# Mutating a nanobody against a Neisseriaceae DNA repair protein

The target is a DNA repair protein from Neisseriaceae, or possibly one domain of it.

Target sequence: MNDLLSYKGYEGTVQYSKEDDCLHGRVLHIRSVLGYGGETLAEVKAMFEQAVDEYLVMCAEEGISPEKPYKGSLNVRLGAELHRQAAAMAARQHTSLNDLIVQAVERQVRETLPA

Starting nanobody, numbered sequentially rather than by an antibody scheme: QVQLVESGGGLVQAGDSLRLSCAASGRSLRHYAVGWFRQALGKEREFVAVIRPIGGKTYYTDSVKGRFTISRDNAKNTVYLQMNSLKPEDTAVYYCARPQYWEPGPVYDEEDYYYWGQGTQVTVSS

Folding the sequences together gives this model.
């Protein structure tokens, strides 16, 4: 699965289903299970978009805030020692702990991405 | 957004046949599992049959296997339950149902289903 479907800020997979002899997938990076399927890529894309739209309608009708795959915010658990070390480093560099973590993740992502 | 409407129920004699229909308004049933459930008076609703999306594999509860056949007509957006060799034990309200999304596997549990019809009564007299 090299490419993902994309619609309204959601991404979804496309995989072969041996059992049903068709294509199927699910929306990624949200807790809700939003599955879709079809015989062709065009059909699967349409069903993916329909699943996202139905999810958003259901959320609106029930007064639920829809989950977003990537808000740019997450919780991390550093453990006590790393937390202390990172806070000390951020203070020495005259920056926030949040900014230190962002910079570290940016470096790691840049260094490991293929050119 | 999706409505399911069952029809075809009635009063019949043991050994007779009936065909139930489940017509959908709105979205196509082709891309979803569609199941039939039934509830006899004083009992819990039970799985009867399911047809898988696309390829159309079918699964049945043991007590109806060989007698009932589930099928789909995509042009009419309708799923059928052909019930042959009916027995008094088949007396129940029959419901059709569809999951909210595509799901893997046979989908035997009523908790897997989101959209439900209002039901149609089947009564089989001896």
């Amino acid at each position: 699965m090299n490419d993902l479907l994309s619609y309204k800020g959601y991404e979804g997979t496309v995989q072969y289903s041996k059992e049903d002899d068709c294509l199927h997938g699910r929306v990624l990076h949200i807790r809700s299970v939003l599955g879709y399927g079809g015989e062709t890529l065009a059909e699967v894309k349409a069903m993916f978009e329909q699943a996202v739209d139905e999810y958003l309608v259901m959320c609106a009708e029930e007064g639920i805030s829809p989950e977003k795959p990537y808000k740019g915010s997450l919780n991390v658990r550093l453990g006590a020692e790393l937390h202390r070390q990172a806070a000390a480093m951020a203070a020495r560099q005259h920056t926030s702990l949040n900014d230190l973590i962002v910079q570290a993740v940016e470096r790691q992502v840049r260094e490991t991405l293929p050119a | 957004q999706v409505q399911l409407v069952e029809s075809g129920g009635g009063l019949v004699q043991a050994g007779d046949s009936l065909r139930l229909s489940c017509a959908a308004s709105g979205r196509s049933l082709r891309h979803y599992a569609v199941g039939w459930f039934r509830q006899a008076l004083g009992k819990e609703r039970e799985f009867v049959a399911v047809i898988r999306p696309i390829g159309g594999k079918t699964y049945y509860t043991d007590s109806v296997k060989g007698r009932f056949t589930i099928s789909r007509d995509n042009a009419k957006n309708t799923v059928y339950l052909q019930m042959n060799s009916l027995k008094p034990e088949d007396t129940a309200v029959y419901y059709c149902a569809r999951p909210q999304y595509w799901e893997p596997g046979p989908v035997y549990d009523e908790e897997d289903y989101y959209y439900w019809g209002q039901g149609t009564q089947v009564t089989v007299s001896s």

Every structure and effect on binding here is a presumably sensible estimate from structure prediction, and none has been measured.

## Arg30Tyr and His31Val

The first mutant changes neighbouring residues in the binder's CDR1 loop, Arg30Tyr and His31Val, and predicted binding is weaker than for the starting design, our baseline. In that design, Arg30 forms salt bridges with target Glu39 and Glu43, while His31 hydrogen-bonds to Glu43 and rests against target Met47.

The mutant cannot be placed reliably on the target, so its contacts are unknown. Tyrosine lacks the positive charge and valine has no polar side chain, which plausibly leaves this acidic patch without partners. The two effects cannot be separated, and neither mutation is kept.

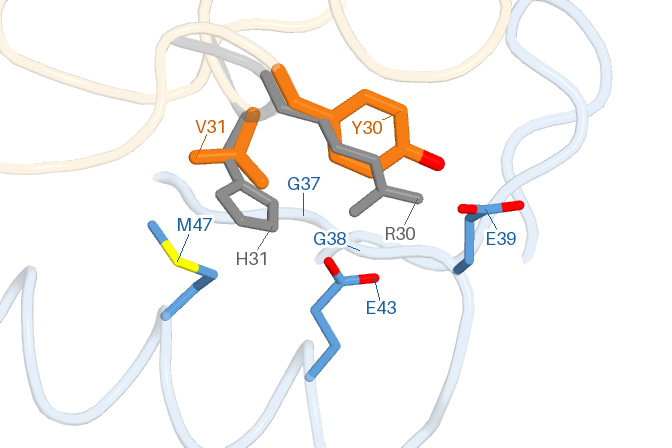
Arg30Tyr and His31Val overlaid on the baseline pose, with old side chains in gray, new ones in orange, and target residues, including Glu39, Glu43 and Met47, in blue. Dashes in these pictures mark polar contacts in a single prediction; the description keeps to bonds found in a majority of the models.

## Lys57Phe and Tyr59Ser

With Lys57Phe and Tyr59Ser in CDR2, computed binding goes down sharply. Both original residues engage Glu19 in a target loop: Lys57 lies against it and hydrogen-bonds to its backbone, and Tyr59 also hydrogen-bonds to it.

No dependable binding arrangement emerges for the mutant. Phenylalanine puts an uncharged ring beside an acidic residue, and serine is probably too short to reach as tyrosine does. Either mutation or both could be responsible, and the baseline stays.

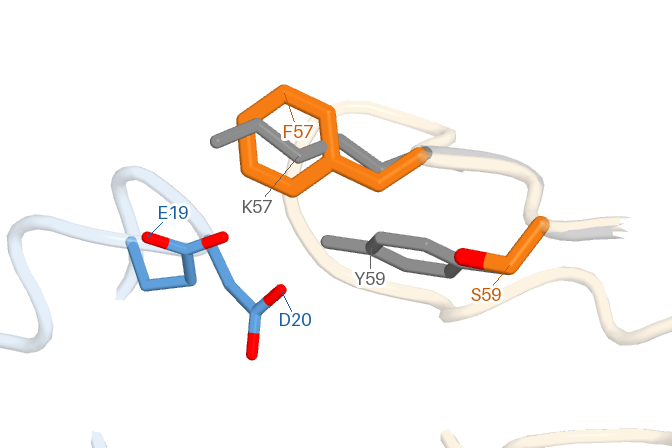
Lys57Phe and Tyr59Ser superimposed on the baseline pose, beside target Glu19 and Asp20.

## Arg52Lys

The CDR2 mutant Arg52Lys underperforms in silico. Arg52 makes a salt bridge with target Asp20, and although lysine preserves the charge, the mutant's position on the target becomes uncertain.

Charge alone therefore seems insufficient. Arginine ends in a flat guanidinium group that can donate hydrogen bonds to both oxygens of a carboxylate, a geometry that the shorter lysine cannot reproduce. Arg52 is retained.

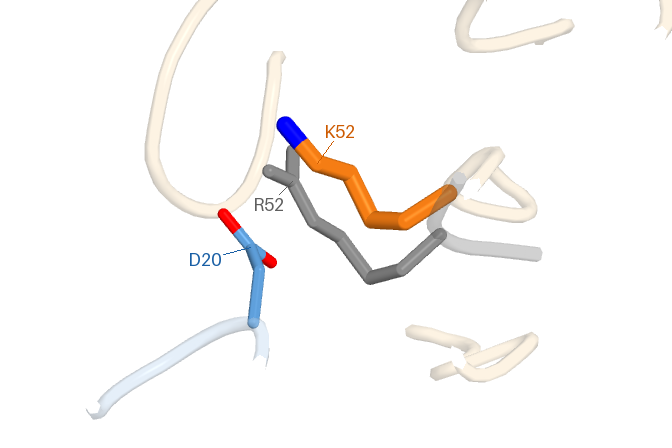
Arg52Lys with target Asp20.

## Gly55Asp

For Gly55Asp, also in CDR2, the predicted effect is strongly negative. Gly55 only grazes target Asp20, and the mutant yields no trustworthy complex to inspect.

A likely explanation is that the new carboxylate repels Asp20. Glycine may also permit a close approach or a backbone turn that a larger residue hinders. A position with little contact can still be sensitive, and the glycine stays.

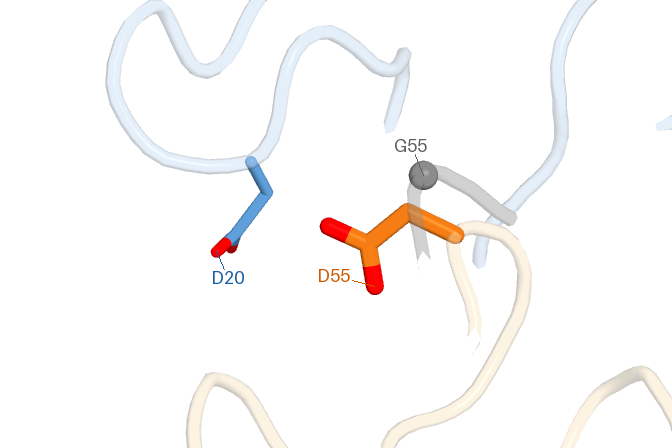
Gly55Asp next to target Asp20.

## Tyr59Phe

Tyr59Phe leaves predicted binding about the same. Removing the hydroxyl from this CDR2 ring removes its hydrogen bond to target Glu19, which the phenylalanine merely brushes.

That bond appears to be worth little, perhaps because water can satisfy the same groups when the proteins are apart. With no gain, the mutation is not adopted.

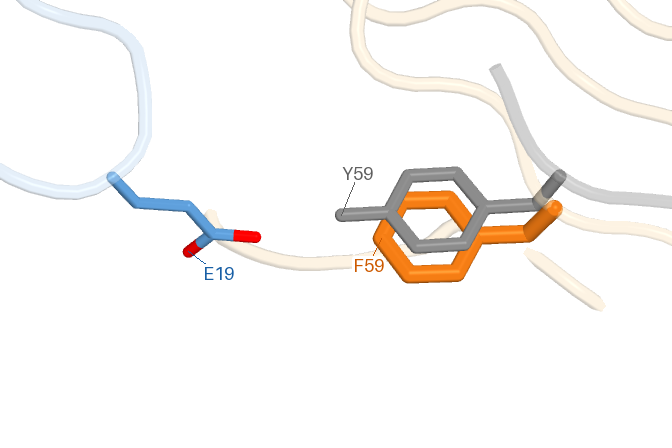
Tyr59Phe beside target Glu19.

## His31Trp

Computed binding goes down with His31Trp in CDR1. Tryptophan still lies against Glu43 and Met47 on a target helix and now reaches target Gly38 and Glu39. However, the hydrogen bond to Glu43 disappears, and binder Arg30 no longer packs against Glu39.

The larger ring seems to trade a useful polar interaction for bulk that disturbs its neighbour. Touching more of the target need not mean fitting it better. The baseline keeps His31.

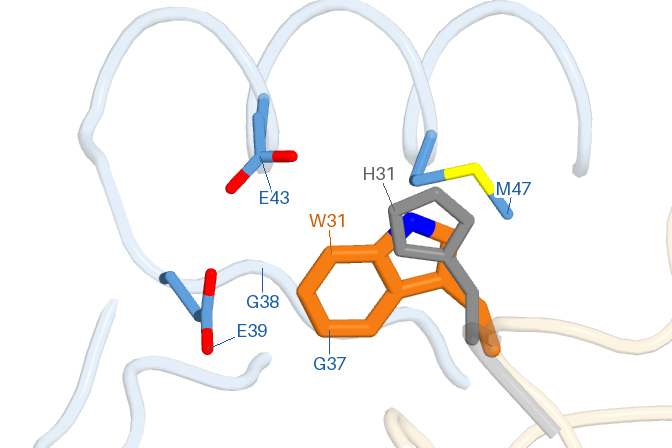
His31Trp among target Gly37, Gly38, Glu39, Glu43 and Met47.

## Ile54Met and Tyr59Leu

Combining Ile54Met and Tyr59Leu in CDR2 has a roughly neutral predicted effect. Methionine covers the same target residues as isoleucine, Cys22, Gly38 and Glu39, while Leu59 gives up the hydrogen bond to target Glu19 and makes no lasting contact.

Unless opposing effects cancel, position 54 accepts another hydrophobic side chain of similar size. The result also agrees with Tyr59Phe in suggesting that the tyrosine's hydrogen bond is dispensable. The baseline is unchanged.

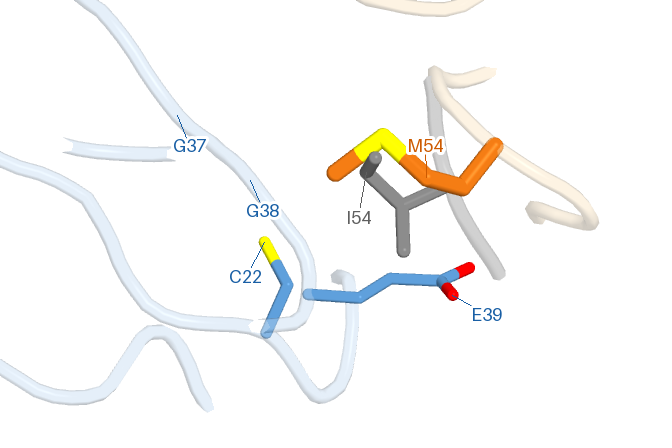
Ile54Met with target Cys22, Gly37, Gly38 and Glu39.

## Arg27Trp and Ile54Val

A mutant carrying Arg27Trp in CDR1 and Ile54Val in CDR2 underperforms the baseline in silico. Arg27 lies against Gln50 and forms a salt bridge with Glu54 on the target's helical surface, whereas tryptophan finds no stable partner. The smaller Val54 still meets target Cys22 and Glu39 but loses Gly38.

A hydrogen bond appears between binder Tyr114 and target Glu62, evidently without compensating. The lost charge pair, the reduced packing or both could explain the decline, and both mutations are dropped.

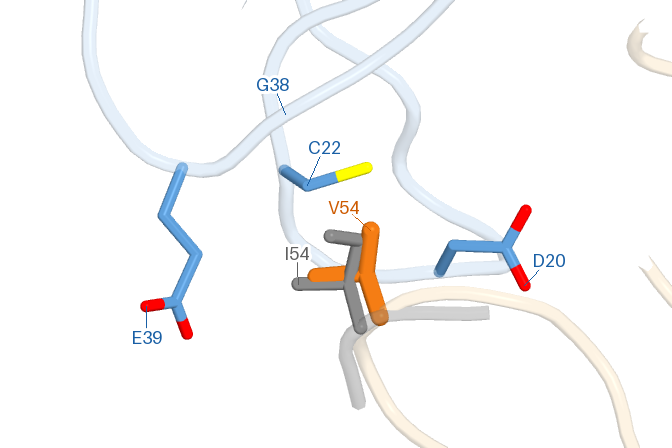
Ile54Val near target Asp20, Cys22, Gly38 and Glu39.

## Arg52Asn

With Arg52Asn, predicted binding is much weaker. Asparagine is short and neutral, so it cannot replace the salt bridge from CDR2 to target Asp20, and the prediction settles on no convincing pose.

The drop is larger than with lysine. Together, these mutants suggest that positive charge supplies part of what this position needs, and that arginine's reach and shape supply more. Arg52 remains.

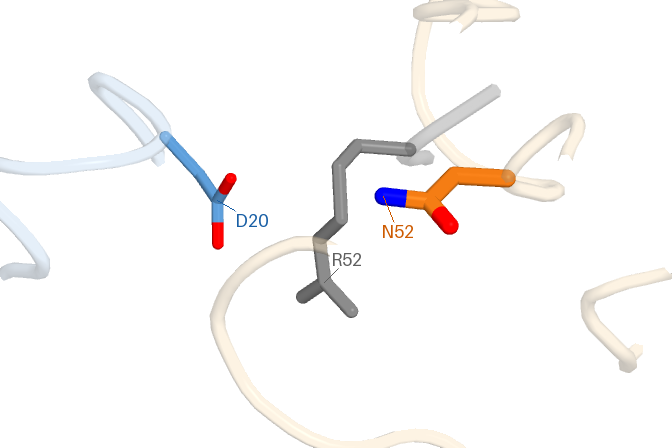
Arg52Asn with target Asp20.

## Arg30Lys and Pro53Val

Arg30Lys in CDR1 and Pro53Val in CDR2 together have a negative predicted effect. In the baseline, Arg30 pairs with target Glu39 and Glu43, and Pro53 makes only glancing contact with target Asp20. The mutant's placement is too uncertain to assign contacts.

Lysine may span the glutamates less well than arginine, and replacing the rigid proline may loosen the loop that presents binder Arg52. Neither idea is tested alone, and the starting design is still the baseline.

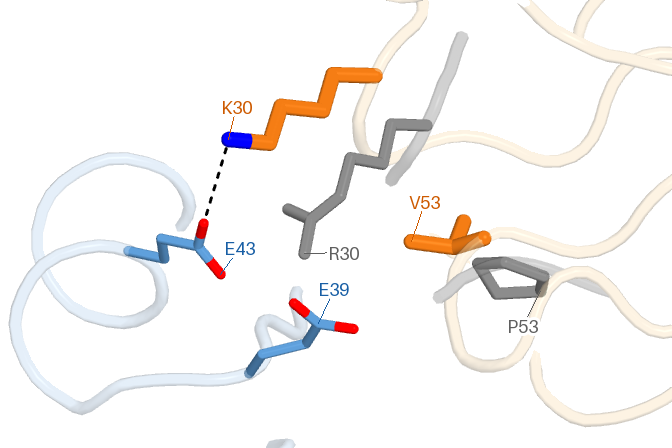
Arg30Lys and Pro53Val, shown with target Glu39 and Glu43.

## Tyr101Phe

In CDR3, Tyr101Phe makes predicted binding stronger. Phenylalanine preserves the tyrosine's contacts with target Leu34, Gly35 and Ala51, and in this model it also meets target Tyr55.

This patch between strand and helix is largely nonpolar. A hydroxyl is costly to bury without a hydrogen-bond partner, so removing it plausibly lets the ring sit more comfortably. The Tyr101Phe mutant becomes the baseline.

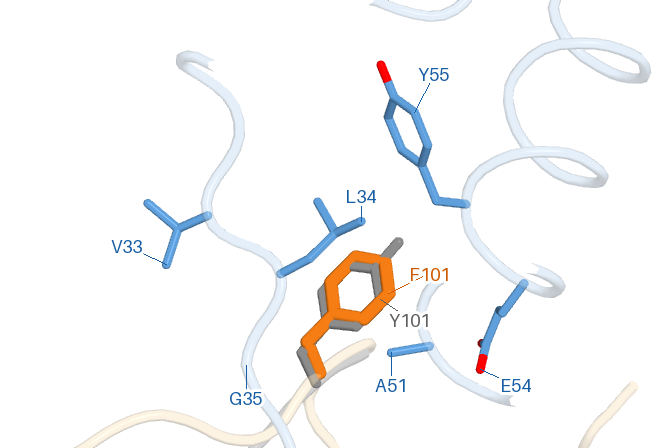
Tyr101Phe amid target Val33, Leu34, Gly35, Ala51, Glu54 and Tyr55.

## Glu103Leu

Computed binding holds about level when Glu103Leu is added to CDR3. The glutamate has no persistent contact with the target, and leucine only skims target Val33. Elsewhere, binder Lys57 stops packing against target Glu19.

A hydrophobic residue at the rim probably offers little unless it becomes buried. The mutation is not carried forward.

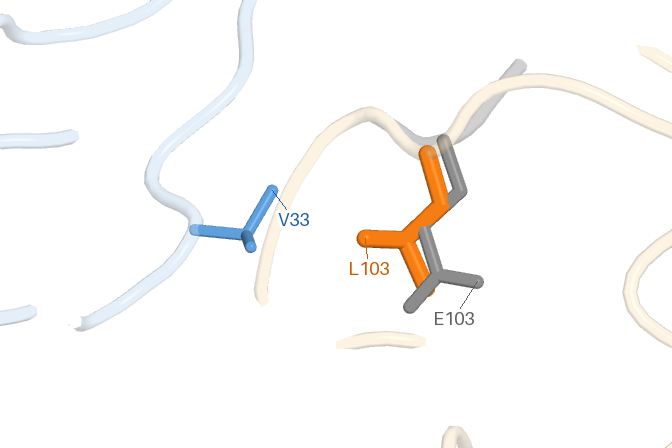
Glu103Leu near target Val33.

## Ile54Leu and Trp102Tyr

The mutant with Ile54Leu in CDR2 and Trp102Tyr in CDR3 outperforms the baseline in silico. Leu54 touches the same target residues as isoleucine. Tyr102 retains the tryptophan's packing against target His24, Gly35 and Tyr36, along with the backbone-to-backbone hydrogen bond to Gly35. It also gains hydrogen bonds to target Ser17 and Asp20 and rests against the latter.

Tyrosine seems to suit a site where the ring can lie on the strands while its hydroxyl reaches polar partners. The contacts point toward position 102, but without single mutants the gain belongs to the pair. Both join Phe101 in the baseline.

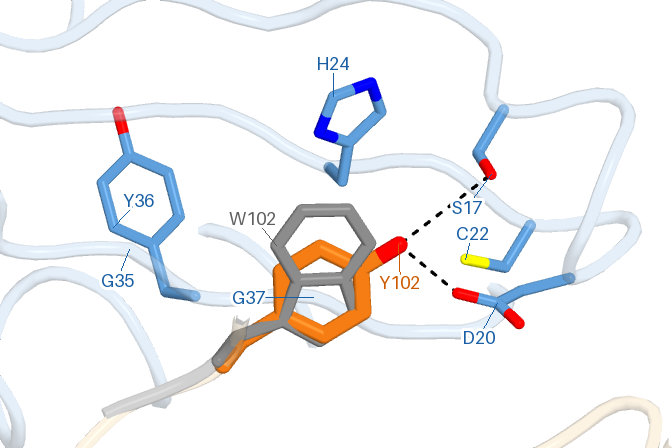
Trp102Tyr with nearby target residues, including Ser17, Asp20, His24, Gly35 and Tyr36.

## Pro99Thr

Computed binding goes up with Pro99Thr in CDR3. Neither proline nor threonine holds a consistent contact with the target, and the differences appear in CDR2. Binder Arg52 and Tyr59 now pack against target Glu19, and Leu54 exchanges its contact with target Glu39 for one with Gly37.

Local contacts do not explain the gain. Releasing proline's backbone constraint may let the nanobody settle differently on the target. Thr99 is carried into the baseline.

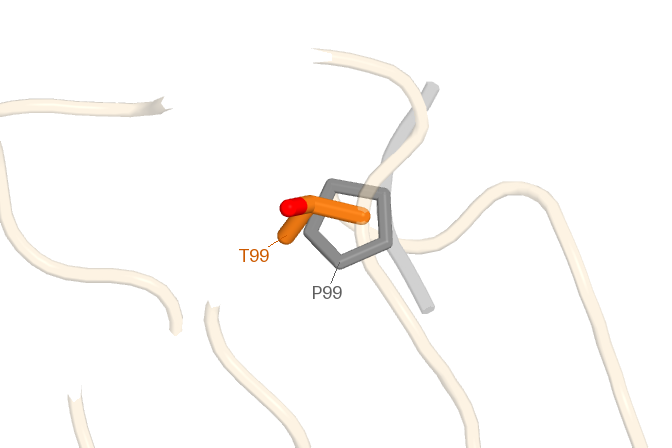
Pro99Thr, with no target residue near enough to be drawn.

## Phe101Gly

The predicted effect of Phe101Gly in CDR3 is negative. The baseline ring sits against target Leu34, Gly35 and Ala51, whereas glycine keeps only a faint contact with Gly35. Binder Pro104 gains a contact with target His24, which apparently does not make up the difference.

Removing the ring probably leaves the nonpolar patch uncovered and may also make the loop more flexible. Phe101 stays.

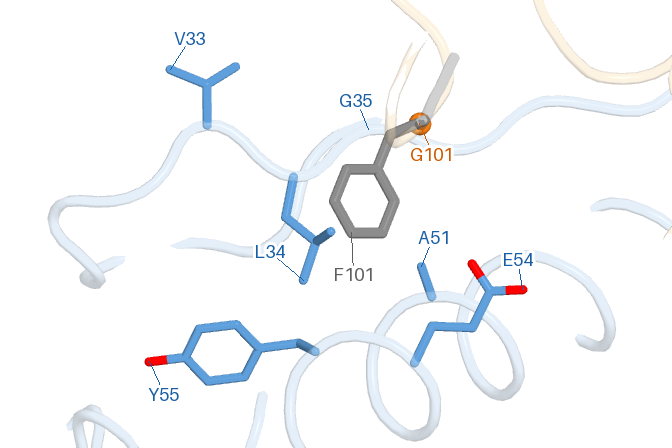
Phe101Gly with target Val33, Leu34, Gly35, Ala51, Glu54 and Tyr55.

## The resulting design

The best design carries Ile54Leu, Pro99Thr, Tyr101Phe and Trp102Tyr. Its predicted binding is much stronger than that of the starting nanobody, although confidence in the modelled interface is only moderate.

Final sequence: QVQLVESGGGLVQAGDSLRLSCAASGRSLRHYAVGWFRQALGKEREFVAVIRPLGGKTYYTDSVKGRFTISRDNAKNTVYLQMNSLKPEDTAVYYCARTQFYEPGPVYDEEDYYYWGQGTQVTVSS

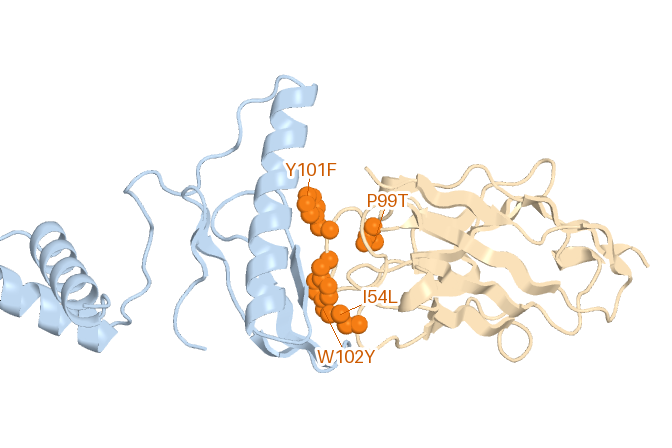
The whole final complex, with the target in pale blue, the binder in pale orange and the side chains that differ from the start as orange spheres.

## What this target wants from a binder

The predictions favor positive charges and hydrogen-bond donors facing the target's acidic residues. The clearest case is binder Arg52 against target Asp20, where neither lysine nor asparagine substitutes. Nearby, binder Gly55 makes a backbone hydrogen bond with Asp20 in the final model, and Lys57 forms a salt bridge with target Glu19. In CDR1, Arg27 pairs with target Glu54, Arg30 with Glu39 and Glu43, and His31 with Glu43. Support for Arg27, Arg30 and Lys57 is less direct, since each is changed only alongside another residue.

For packing, the predictions favor a medium-sized hydrophobic side chain such as leucine at binder position 54 and aromatic rings at 101 and 102. Phenylalanine suits the nonpolar patch at target Leu34 and Ala51, while tyrosine at 102 finds polar partners in target Ser17 and Asp20. Threonine is preferred to proline at binder position 99, probably indirectly, and positions 59 and 103 appear tolerant.

The changes to avoid, according to these predictions, are removing the binder's interface arginines, placing an acidic residue at 55, enlarging His31 to tryptophan and stripping the ring from position 101.